Biochemist: The target is a CopG-like ribbon-helix-helix domain-containing protein from Okeania sp. KiyG1.

Its sequence is: MRNYFKMPESEEKVRLTVFVPPWVRTALKQKLAPTTISQSQFVANLLESVLLEEGYGPQEKKYTSLVELVEFNYETLLADTTISKQVLDQLIKGKRPDTVTALRIALALDMQESDIKNLTENQERKEDVKNSV

The starting minibinder is: SLAERMDDVLKAMQIAQEINAVKKEFMSVLDKDAPKEETLRSIASLQKKLAKIAKKAAKVKSPITRKDVQRLADIVADAVDIFAPEV

A model of the two together, with the target as the first chain:
């Protein structure tokens, strides 16, 4: 699971239910009262912080091509960006992204634009030459 | 201590809310398709906001927030190169 710095609307979450003594819930509510952070968010992030430090975090996916990256993240890109389905489908066919599209992908996936460029350059198929804008 | 970790996590989450707000603002700037000069002004404003957030992140013991604000700052800096006029 990625760090708690993701955009809230794009996060994928599952339910984990716990029961605590009433005083624990009351104390947590008091601690968070001066903040905008919910009890659920705080507990989840504290637990995630500990598990990441102990090495139980998810292994990062390494991509060998832009096609692979777009295929693996298709739903996220469609949901979290304004990149049209048509453009995403062209990228899967091996077309080179324009510079703004590459930037949108990098932003949505918490990657560097240079990472997207490197994946584009590593693709085996040649595509049409992009015009600069 | 656990108390220090709980306080550090709480501070980090508050900073993350600020980082996420800048990320959403940046997405909006990109989606606007404004002229390059207007876009560059918007990007400069985001860089100023990120610099302020970076100062807050420096006070948090965990390096995670510093890494996250730097990652976003690097992406925003890449956009400057994309939208800068050629000279």
């Amino acid at each position: 699971m990625r760090n708690y710095f993701k955009m809230p609307e794009s996060e994928e979450k599952v339910r984990l239910t716990v029961f605590v003594p009433p005083w624990v819930r009351t104390a947590l509510k008091q601690k968070l009262a001066p903040t905008t952070i919910s009890q659920s968010q705080f507990v989840a992030n504290l637990l995630e912080s500990v598990l990441l430090e102990e090495g139980y975090g998810p292994q990062e996916k390494k991509y060998t091509s832009l096609v692979e990256l777009v295929e693996f993240n298709y739903e996220t890109l469609l949901a979290d960006t304004t990149i049209s389905k048509q453009v995403l489908d062209q990228l899967i066919k091996g077309k080179r992204p324009d510079t703004v599209t590459a930037l949108r992908i990098a932003l949505a996936l918490d990657m560097q634009e240079s990472d997207i460029k490197n994946l584009t350059e590593n693709q085996e198929r040649k595509e049409d030459v992009k015009n600069s804008v | 201590s656990l108390a220090e970790r709980m306080d550090d996590v709480l501070k980090a989450m508050q900073i993350a809310q600020e980082i996420n707000a800048v990320k959403k603002e940046f997405m909006s700037v990109l989606d606007k398709d404004a002229p390059k000069e207007e876009t560059l002004r918007s990007i400069a404003s985001l860089q100023k906001k990120l610099a302020k957030i970076a100062k807050k992140a420096a006070k948090v013991k965990s390096p995670i927030t510093r890494k996250d604000v730097q990652r976003l700052a690097d992406i925003v800096a890449d956009a400057v190169d994309i939208f800068a006029p050629e000279v």

Structural biologist: All the structures and binding changes here come from computation, not measurement.

Biochemist: What happens with M to F at position 27 and I to N at position 75 of the binder?

Structural biologist: Predicted binding is much stronger, and this becomes the template for further mutations. In helix 1, F27 still touches target L107 and trades A108 for R104. In helix 3, N75 leaves target L107 to hydrogen-bond with the D110 backbone and rest against M111. An amide plausibly suits that exposed backbone, but either mutation could drive the gain.

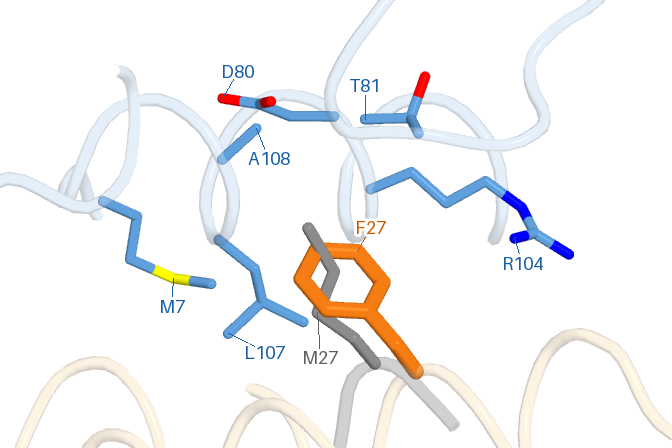
M to F at position 27 near target R104, L107 and A108, with the old side chain gray, the new one orange and target residues blue. The close-ups each come from a single predicted structure, whose polar contacts are dashed; the text follows the consensus of the predictions, so the two can differ.

Biochemist: And V to T at position 9 with I to V at position 64?

Structural biologist: Predicted affinity is about the same, so the template stays. Threonine, shaped much like valine, fits against the same target residues, F42, N45 and L46. V64, in helix 3, loses target R2 but keeps E53.

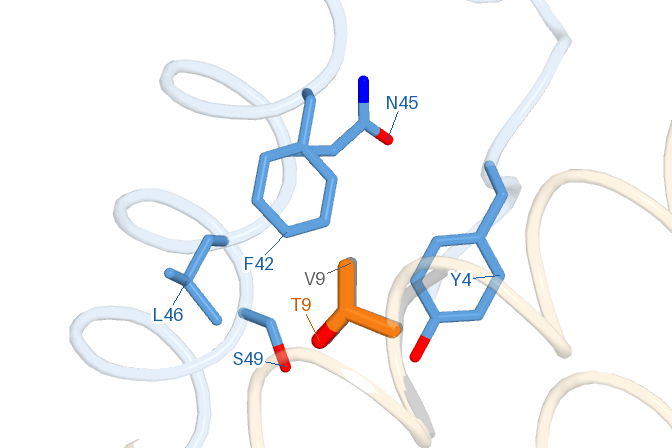
V to T at position 9, beside target F42, N45 and L46.

Biochemist: What about D to Q at position 31 and L to F at position 72?

Structural biologist: Predicted binding is weaker. Neutral Q31, in helix 1, keeps the hydrogen bond to target T82 but loses the salt bridge to R104. In helix 3, F72 exchanges target F5 and D110 for L107, and binder N75 loses its bond to the target backbone. Both the missing charge and the added bulk may contribute.

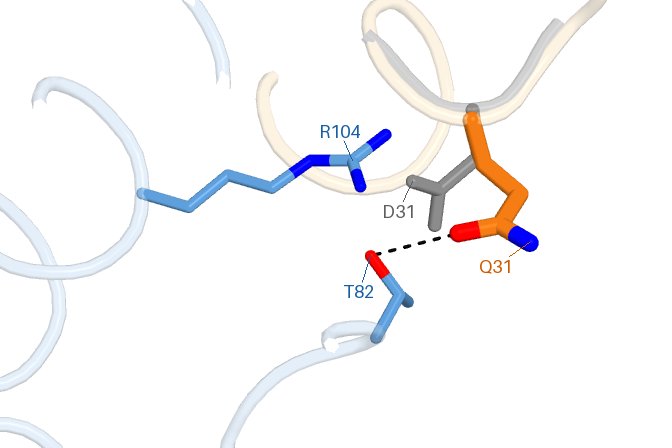
D to Q at position 31, with target T82 and R104.

Biochemist: How do R to K at position 5 and Q to E at position 17 fare?

Structural biologist: They leave predicted affinity essentially unchanged. Binder K5 preserves the salt bridge to target E53 and swaps L46 contact for a hydrogen bond to S49, though it nears the positively charged target R2. E17 still hydrogen-bonds to target T36. Neither mutation is kept.

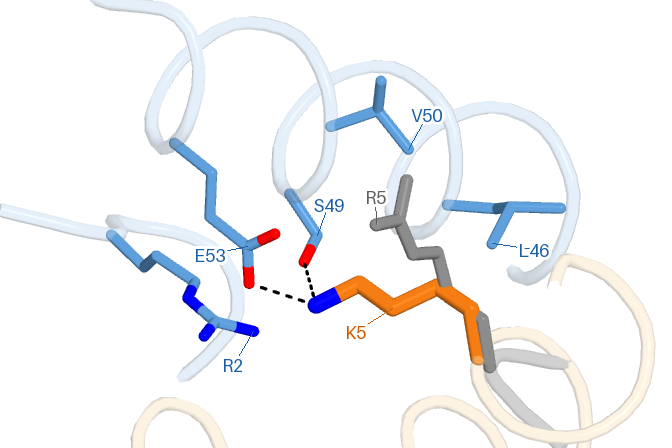
R to K at position 5, among target R2, S49, V50 and E53.

Biochemist: The next trial combines Q to N at position 17, R to H at position 71 and N to Y at position 75. The result?

Structural biologist: Predicted affinity decreases sharply. The binder can no longer be placed reliably, so its new contacts are unknown. In the template, Q17 bonds to target T36, R71 only grazes target M1, and N75 bonds to the target's D110 backbone. Tyrosine may be too large for that last role.

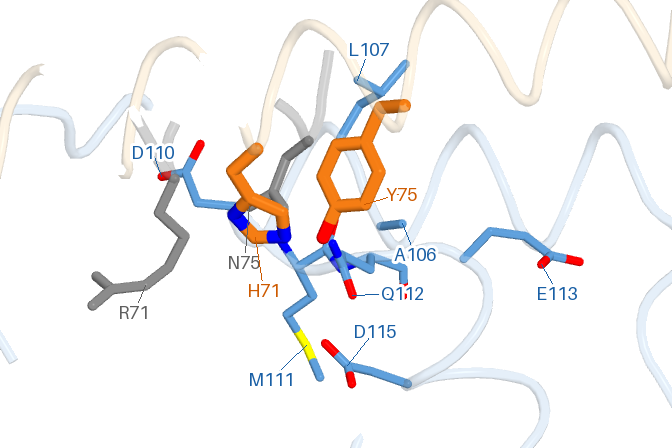
N to Y at position 75 and R to H at position 71, overlaid on the template's pose near target D110, M111 and Q112.

Biochemist: What of L to V at position 40, I to V at position 64 and D to E at position 68?

Structural biologist: Predicted binding hardly changes, and the template stands. Position 40, in helix 2, has no consistent target contact either way, and V64 again retains target E53. E68 gives up target Y4 and a salt bridge with R2 to lie against F5. A new bond from binder R71 to the target's D110 backbone may compensate.

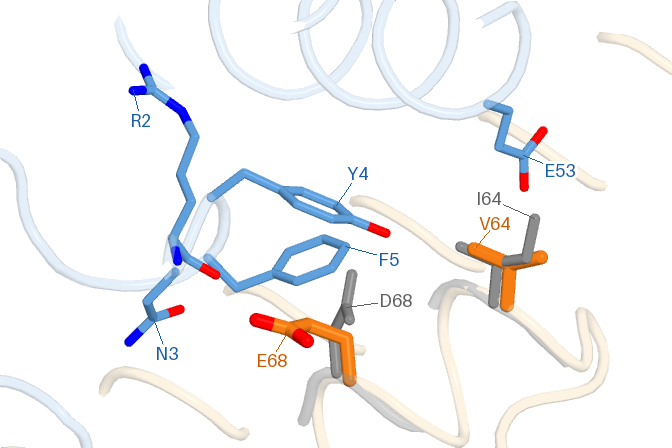
D to E at position 68 and I to V at position 64, with target R2, Y4, F5 and E53.

Biochemist: And L to N at position 72 plus N to Q at position 75?

Structural biologist: Predicted affinity decreases. Q75 maintains the backbone bond to target D110, while N72 abandons target F5 and D110 for a hydrogen bond to the R2 backbone. Losing leucine's nonpolar packing seems the likelier cause.

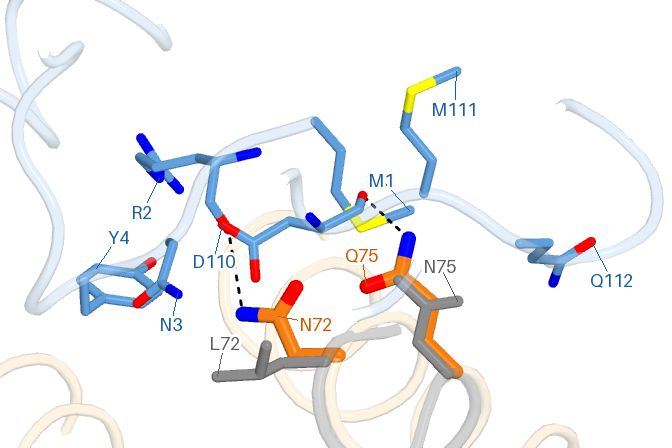
N to Q at position 75 and L to N at position 72, near target R2, D110 and Q112.

Biochemist: Suppose V to T at position 9 and I to V at position 64 come with D to S at position 78?

Structural biologist: Predicted binding is stronger, and all three enter the template. T9 and V64 behave as before, when they made no difference, which points to S78 in helix 3. Aspartate there had no stable partner, whereas serine hydrogen-bonds to target Q112, as binder N75 now does too. Removing a negative charge near target E113 may also help.

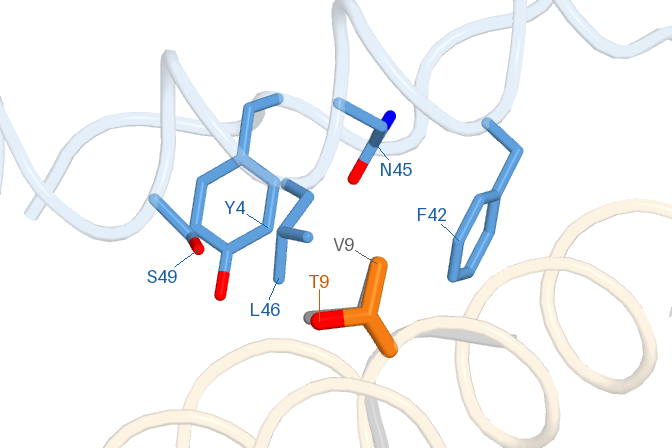
V to T at position 9, shown against target F42, N45 and L46.

Biochemist: What comes of F to L at position 27 and L to I at position 30?

Structural biologist: There is little change in predicted affinity, and neither is adopted. L27 keeps target L107 but loses T81 and R104. I30 only brushes target R104, losing a backbone hydrogen bond, and binder D31 separates from target T82. The contacts don't explain why this costs so little.

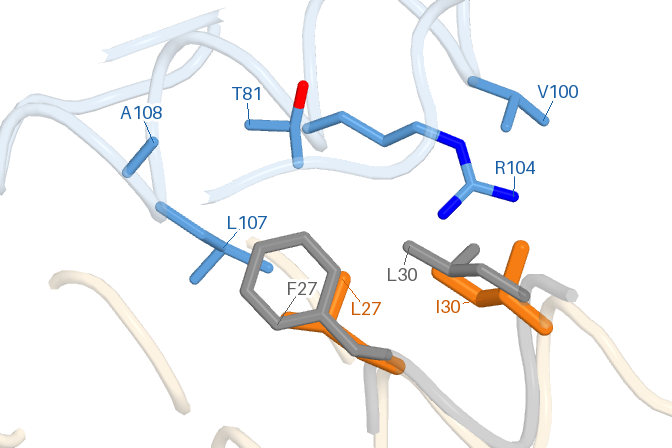
F to L at position 27 and L to I at position 30, with target T81, R104 and L107.

Biochemist: How about L to F at position 10 and V to H at position 69?

Structural biologist: That pair makes predicted binding weaker. F10, in helix 1, keeps target L32 and gains I37 but loses K31 and F42. H69 loses valine's contact with target F5, as do binder A12 and D68 their own. The larger side chains may disturb a close nonpolar fit.

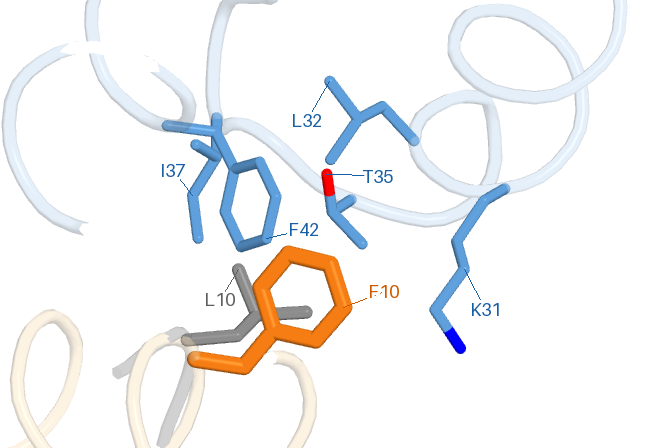
L to F at position 10, among target K31, L32, I37 and F42.

Biochemist: And A to I at position 12 with I to M at position 82?

Structural biologist: Predicted affinity decreases. Binder A12 sits snugly against target F5, which the larger isoleucine scarcely meets. In helix 3, M82 likewise loosens contact with target L103 and E113, and binder S78 loses its bond to target Q112. Shape appears to matter beyond hydrophobicity.

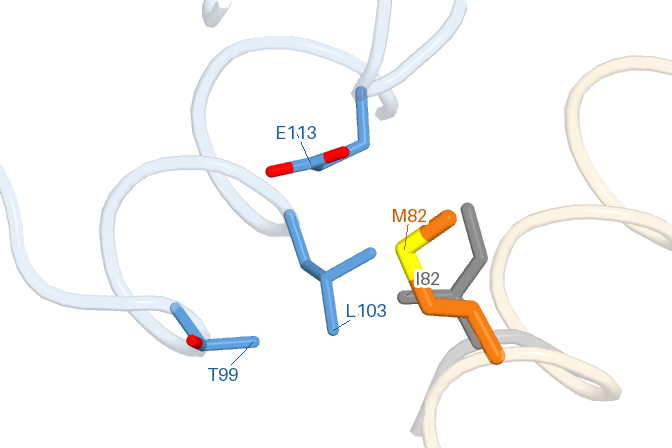
I to M at position 82, near target T99, L103 and E113.

Biochemist: What follows from D to S at position 31, R to I at position 71 and I to Q at position 82?

Structural biologist: Predicted binding is far weaker. Short, neutral S31 loses both the salt bridge to target R104 and the hydrogen bond to T82. I71 no longer reaches target M1, and Q82 retains target L103 but not E113. These losses probably add up.

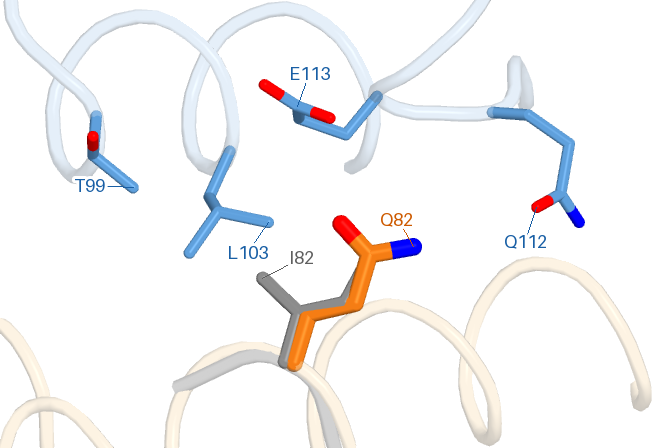
I to Q at position 82, with target L103, Q112 and E113.

Biochemist: What about T to N at position 9 and D to N at position 74?

Structural biologist: Predicted affinity holds roughly level, leaving the template as it is. N9 replaces packing against target F42, N45 and L46 with hydrogen bonds to N45 and S49, perhaps an even trade. Position 74 just skims target Q112 either way. Binder S78 loses its bond to that glutamine, so the bond may be dispensable.

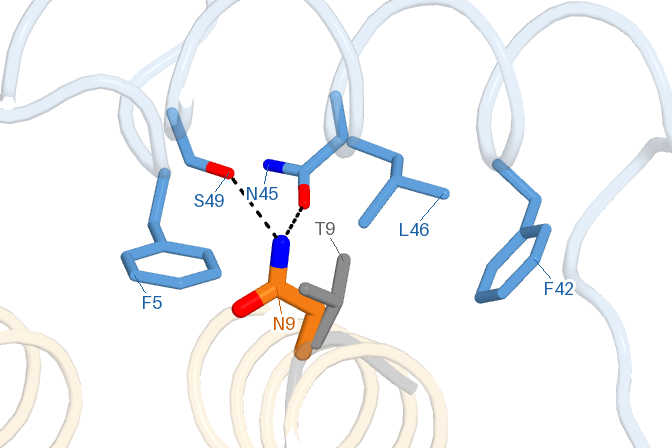
T to N at position 9, beside target F42, N45, L46 and S49.

Biochemist: Take A to Q at position 12, F to L at position 26 and D to E at position 31. What then?

Structural biologist: Predicted binding is weaker. Q12 loses target F5. L26 still meets target L107, but binder K23 lets go of it. E31 keeps its charge yet forms neither the salt bridge to target R104 nor the bond to T82, suggesting that aspartate's length matters.

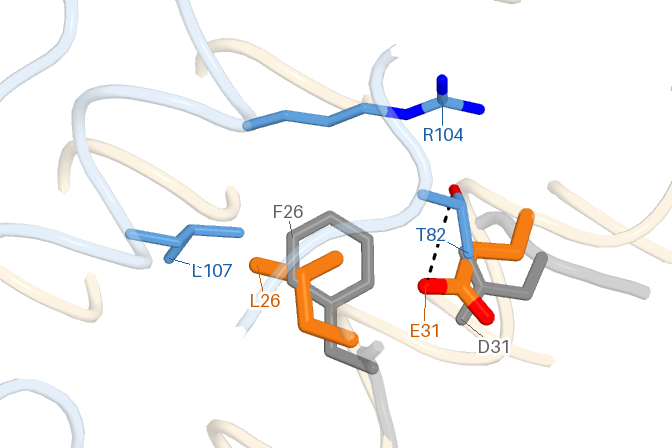
D to E at position 31 and F to L at position 26, with target T82, R104 and L107.

Biochemist: And R to N at position 5 with N to Y at position 75?

Structural biologist: Predicted affinity decreases greatly, and no trustworthy arrangement of the complex emerges. The mutations remove the arginine that pairs with target E53 and the asparagine that bonds to target D110 and Q112. Both trials containing Y75 end this way, which casts suspicion on it, though it never appears alone.

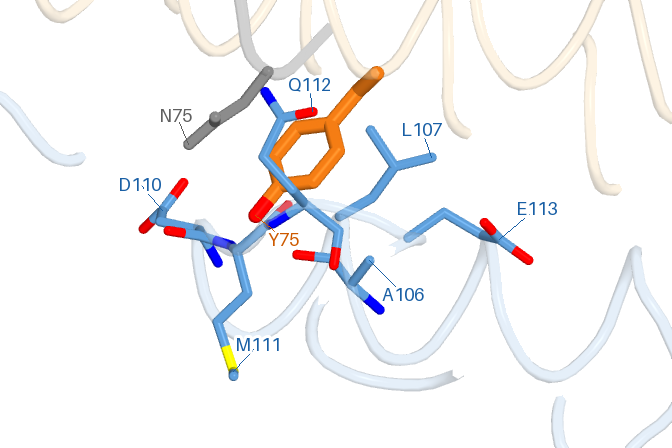
N to Y at position 75, superimposed on the template's pose near target D110, M111 and Q112.

Biochemist: What do M to D at position 13 and Q to A at position 14 do?

Structural biologist: They make predicted binding weaker. M13, in helix 1, spans target I37, Q41, F42 and N45, while aspartate reaches only I37. Binder Q14 had little contact to lose, so the likelier problem is a short, charged group on a largely nonpolar patch.

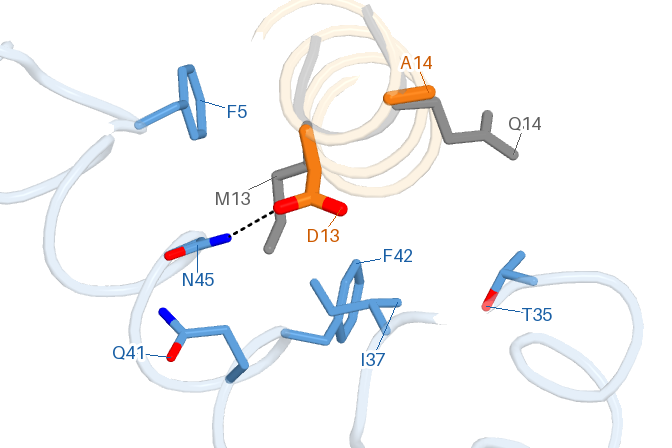
M to D at position 13 and Q to A at position 14, near target I37, Q41, F42 and N45.

Biochemist: How does A to N at position 12 fare with L to V at position 72?

Structural biologist: Predicted binding is much weaker. N12 comes away from target F5, and the shorter V72 loses target N3, F5 and D110. Binder N75 also loses its bond to the target backbone. New contacts from binder R71 apparently cannot make up for releasing target F5 from both helices.

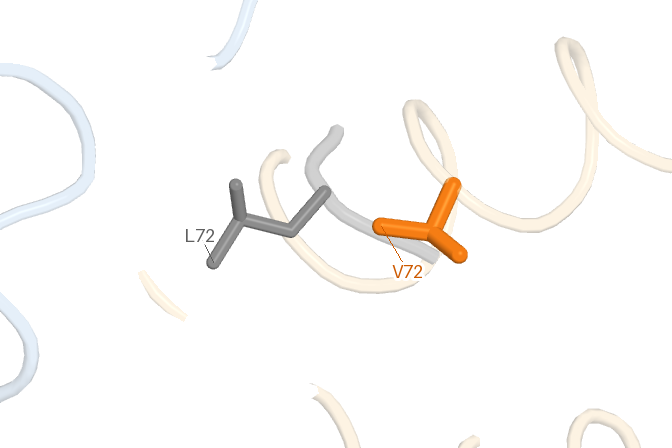
L to V at position 72, with the old binder laid onto the new pose and no target residue near enough to draw.

Biochemist: And N to S at position 20 with F to M at position 26?

Structural biologist: Predicted affinity increases, and both join the template. Position 20 remains marginal, with serine just grazing target M7, and M26 rests on target L107 as phenylalanine did. Nearby, binder F27 gains target A108, and binder L30 shifts its packing from target R104 to L103. Helix 1 may settle better, though the contacts offer no clear cause.

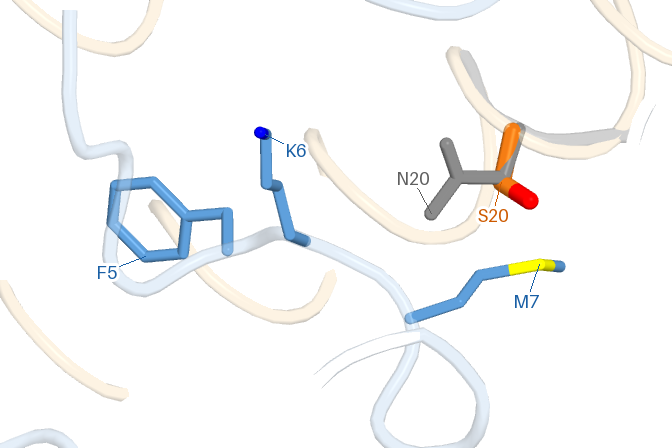
N to S at position 20, with target F5, K6 and M7.

Biochemist: What about S to Y at position 62, I to V at position 82 and F to Y at position 83?

Structural biologist: Predicted binding stays much the same, so these are not retained. Y62, in a loop, lightly touches target E53, which gains a bond to binder V64's backbone but loses its salt bridge with binder R5. V82 and Y83 both preserve contact with target L103.

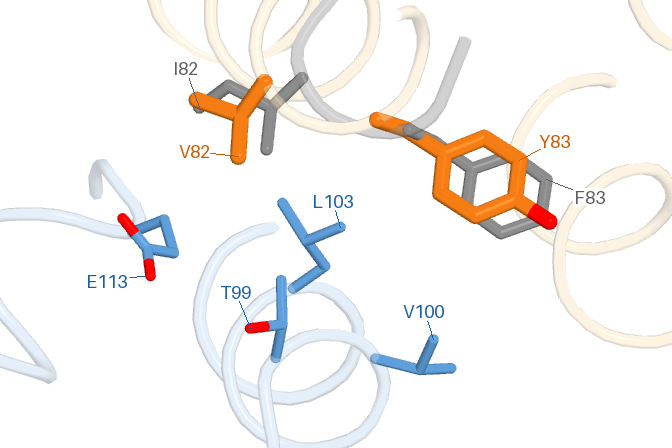
I to V at position 82 and F to Y at position 83, near target L103 and E113.

Biochemist: Which design is best overall?

Structural biologist: The template carrying T9, S20, M26, F27, V64, N75 and S78. Its predicted binding is far stronger than the starting design's, with a confidently modelled interface.

Its sequence is: SLAERMDDTLKAMQIAQEISAVKKEMFSVLDKDAPKEETLRSIASLQKKLAKIAKKAAKVKSPVTRKDVQRLADNVASAVDIFAPEV

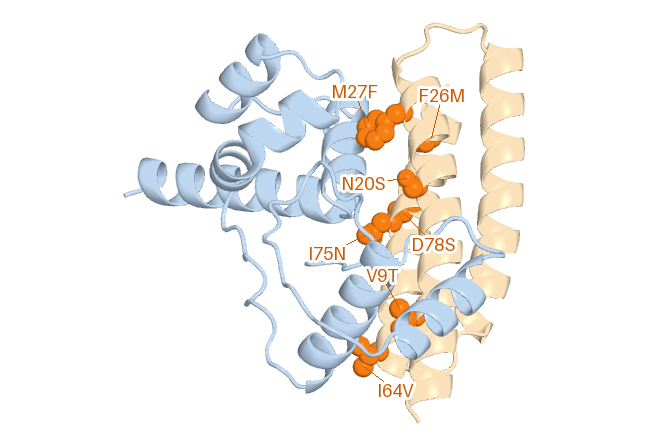
The final complex, with the target pale blue, the binder pale orange and side chains that differ from the start as orange spheres.

Biochemist: So what does this target want from a binder?

Structural biologist: The predictions favor nonpolar packing from helices 1 and 3. Binder M6, L10 and M13 cover the patch around target F42, while small A12 and A16, together with L72, hold target F5. Binder M26, F27, L30 and I82 cover the stretch from target L103 to A108.

The favored polar partners are a short acid at binder position 31 for target R104 and T82, asparagine at 75 for the target's D110 backbone, and serine rather than aspartate at 78. Binder R5, D7 and K23 add salt bridges to target E53, K31 and D110, respectively.

Binder positions 9 and 64 tolerate modest changes. Although the evidence comes from combined mutations, the predictions argue against tyrosine at 75, aspartate at 13, larger residues at 12, and replacing D31 or L72.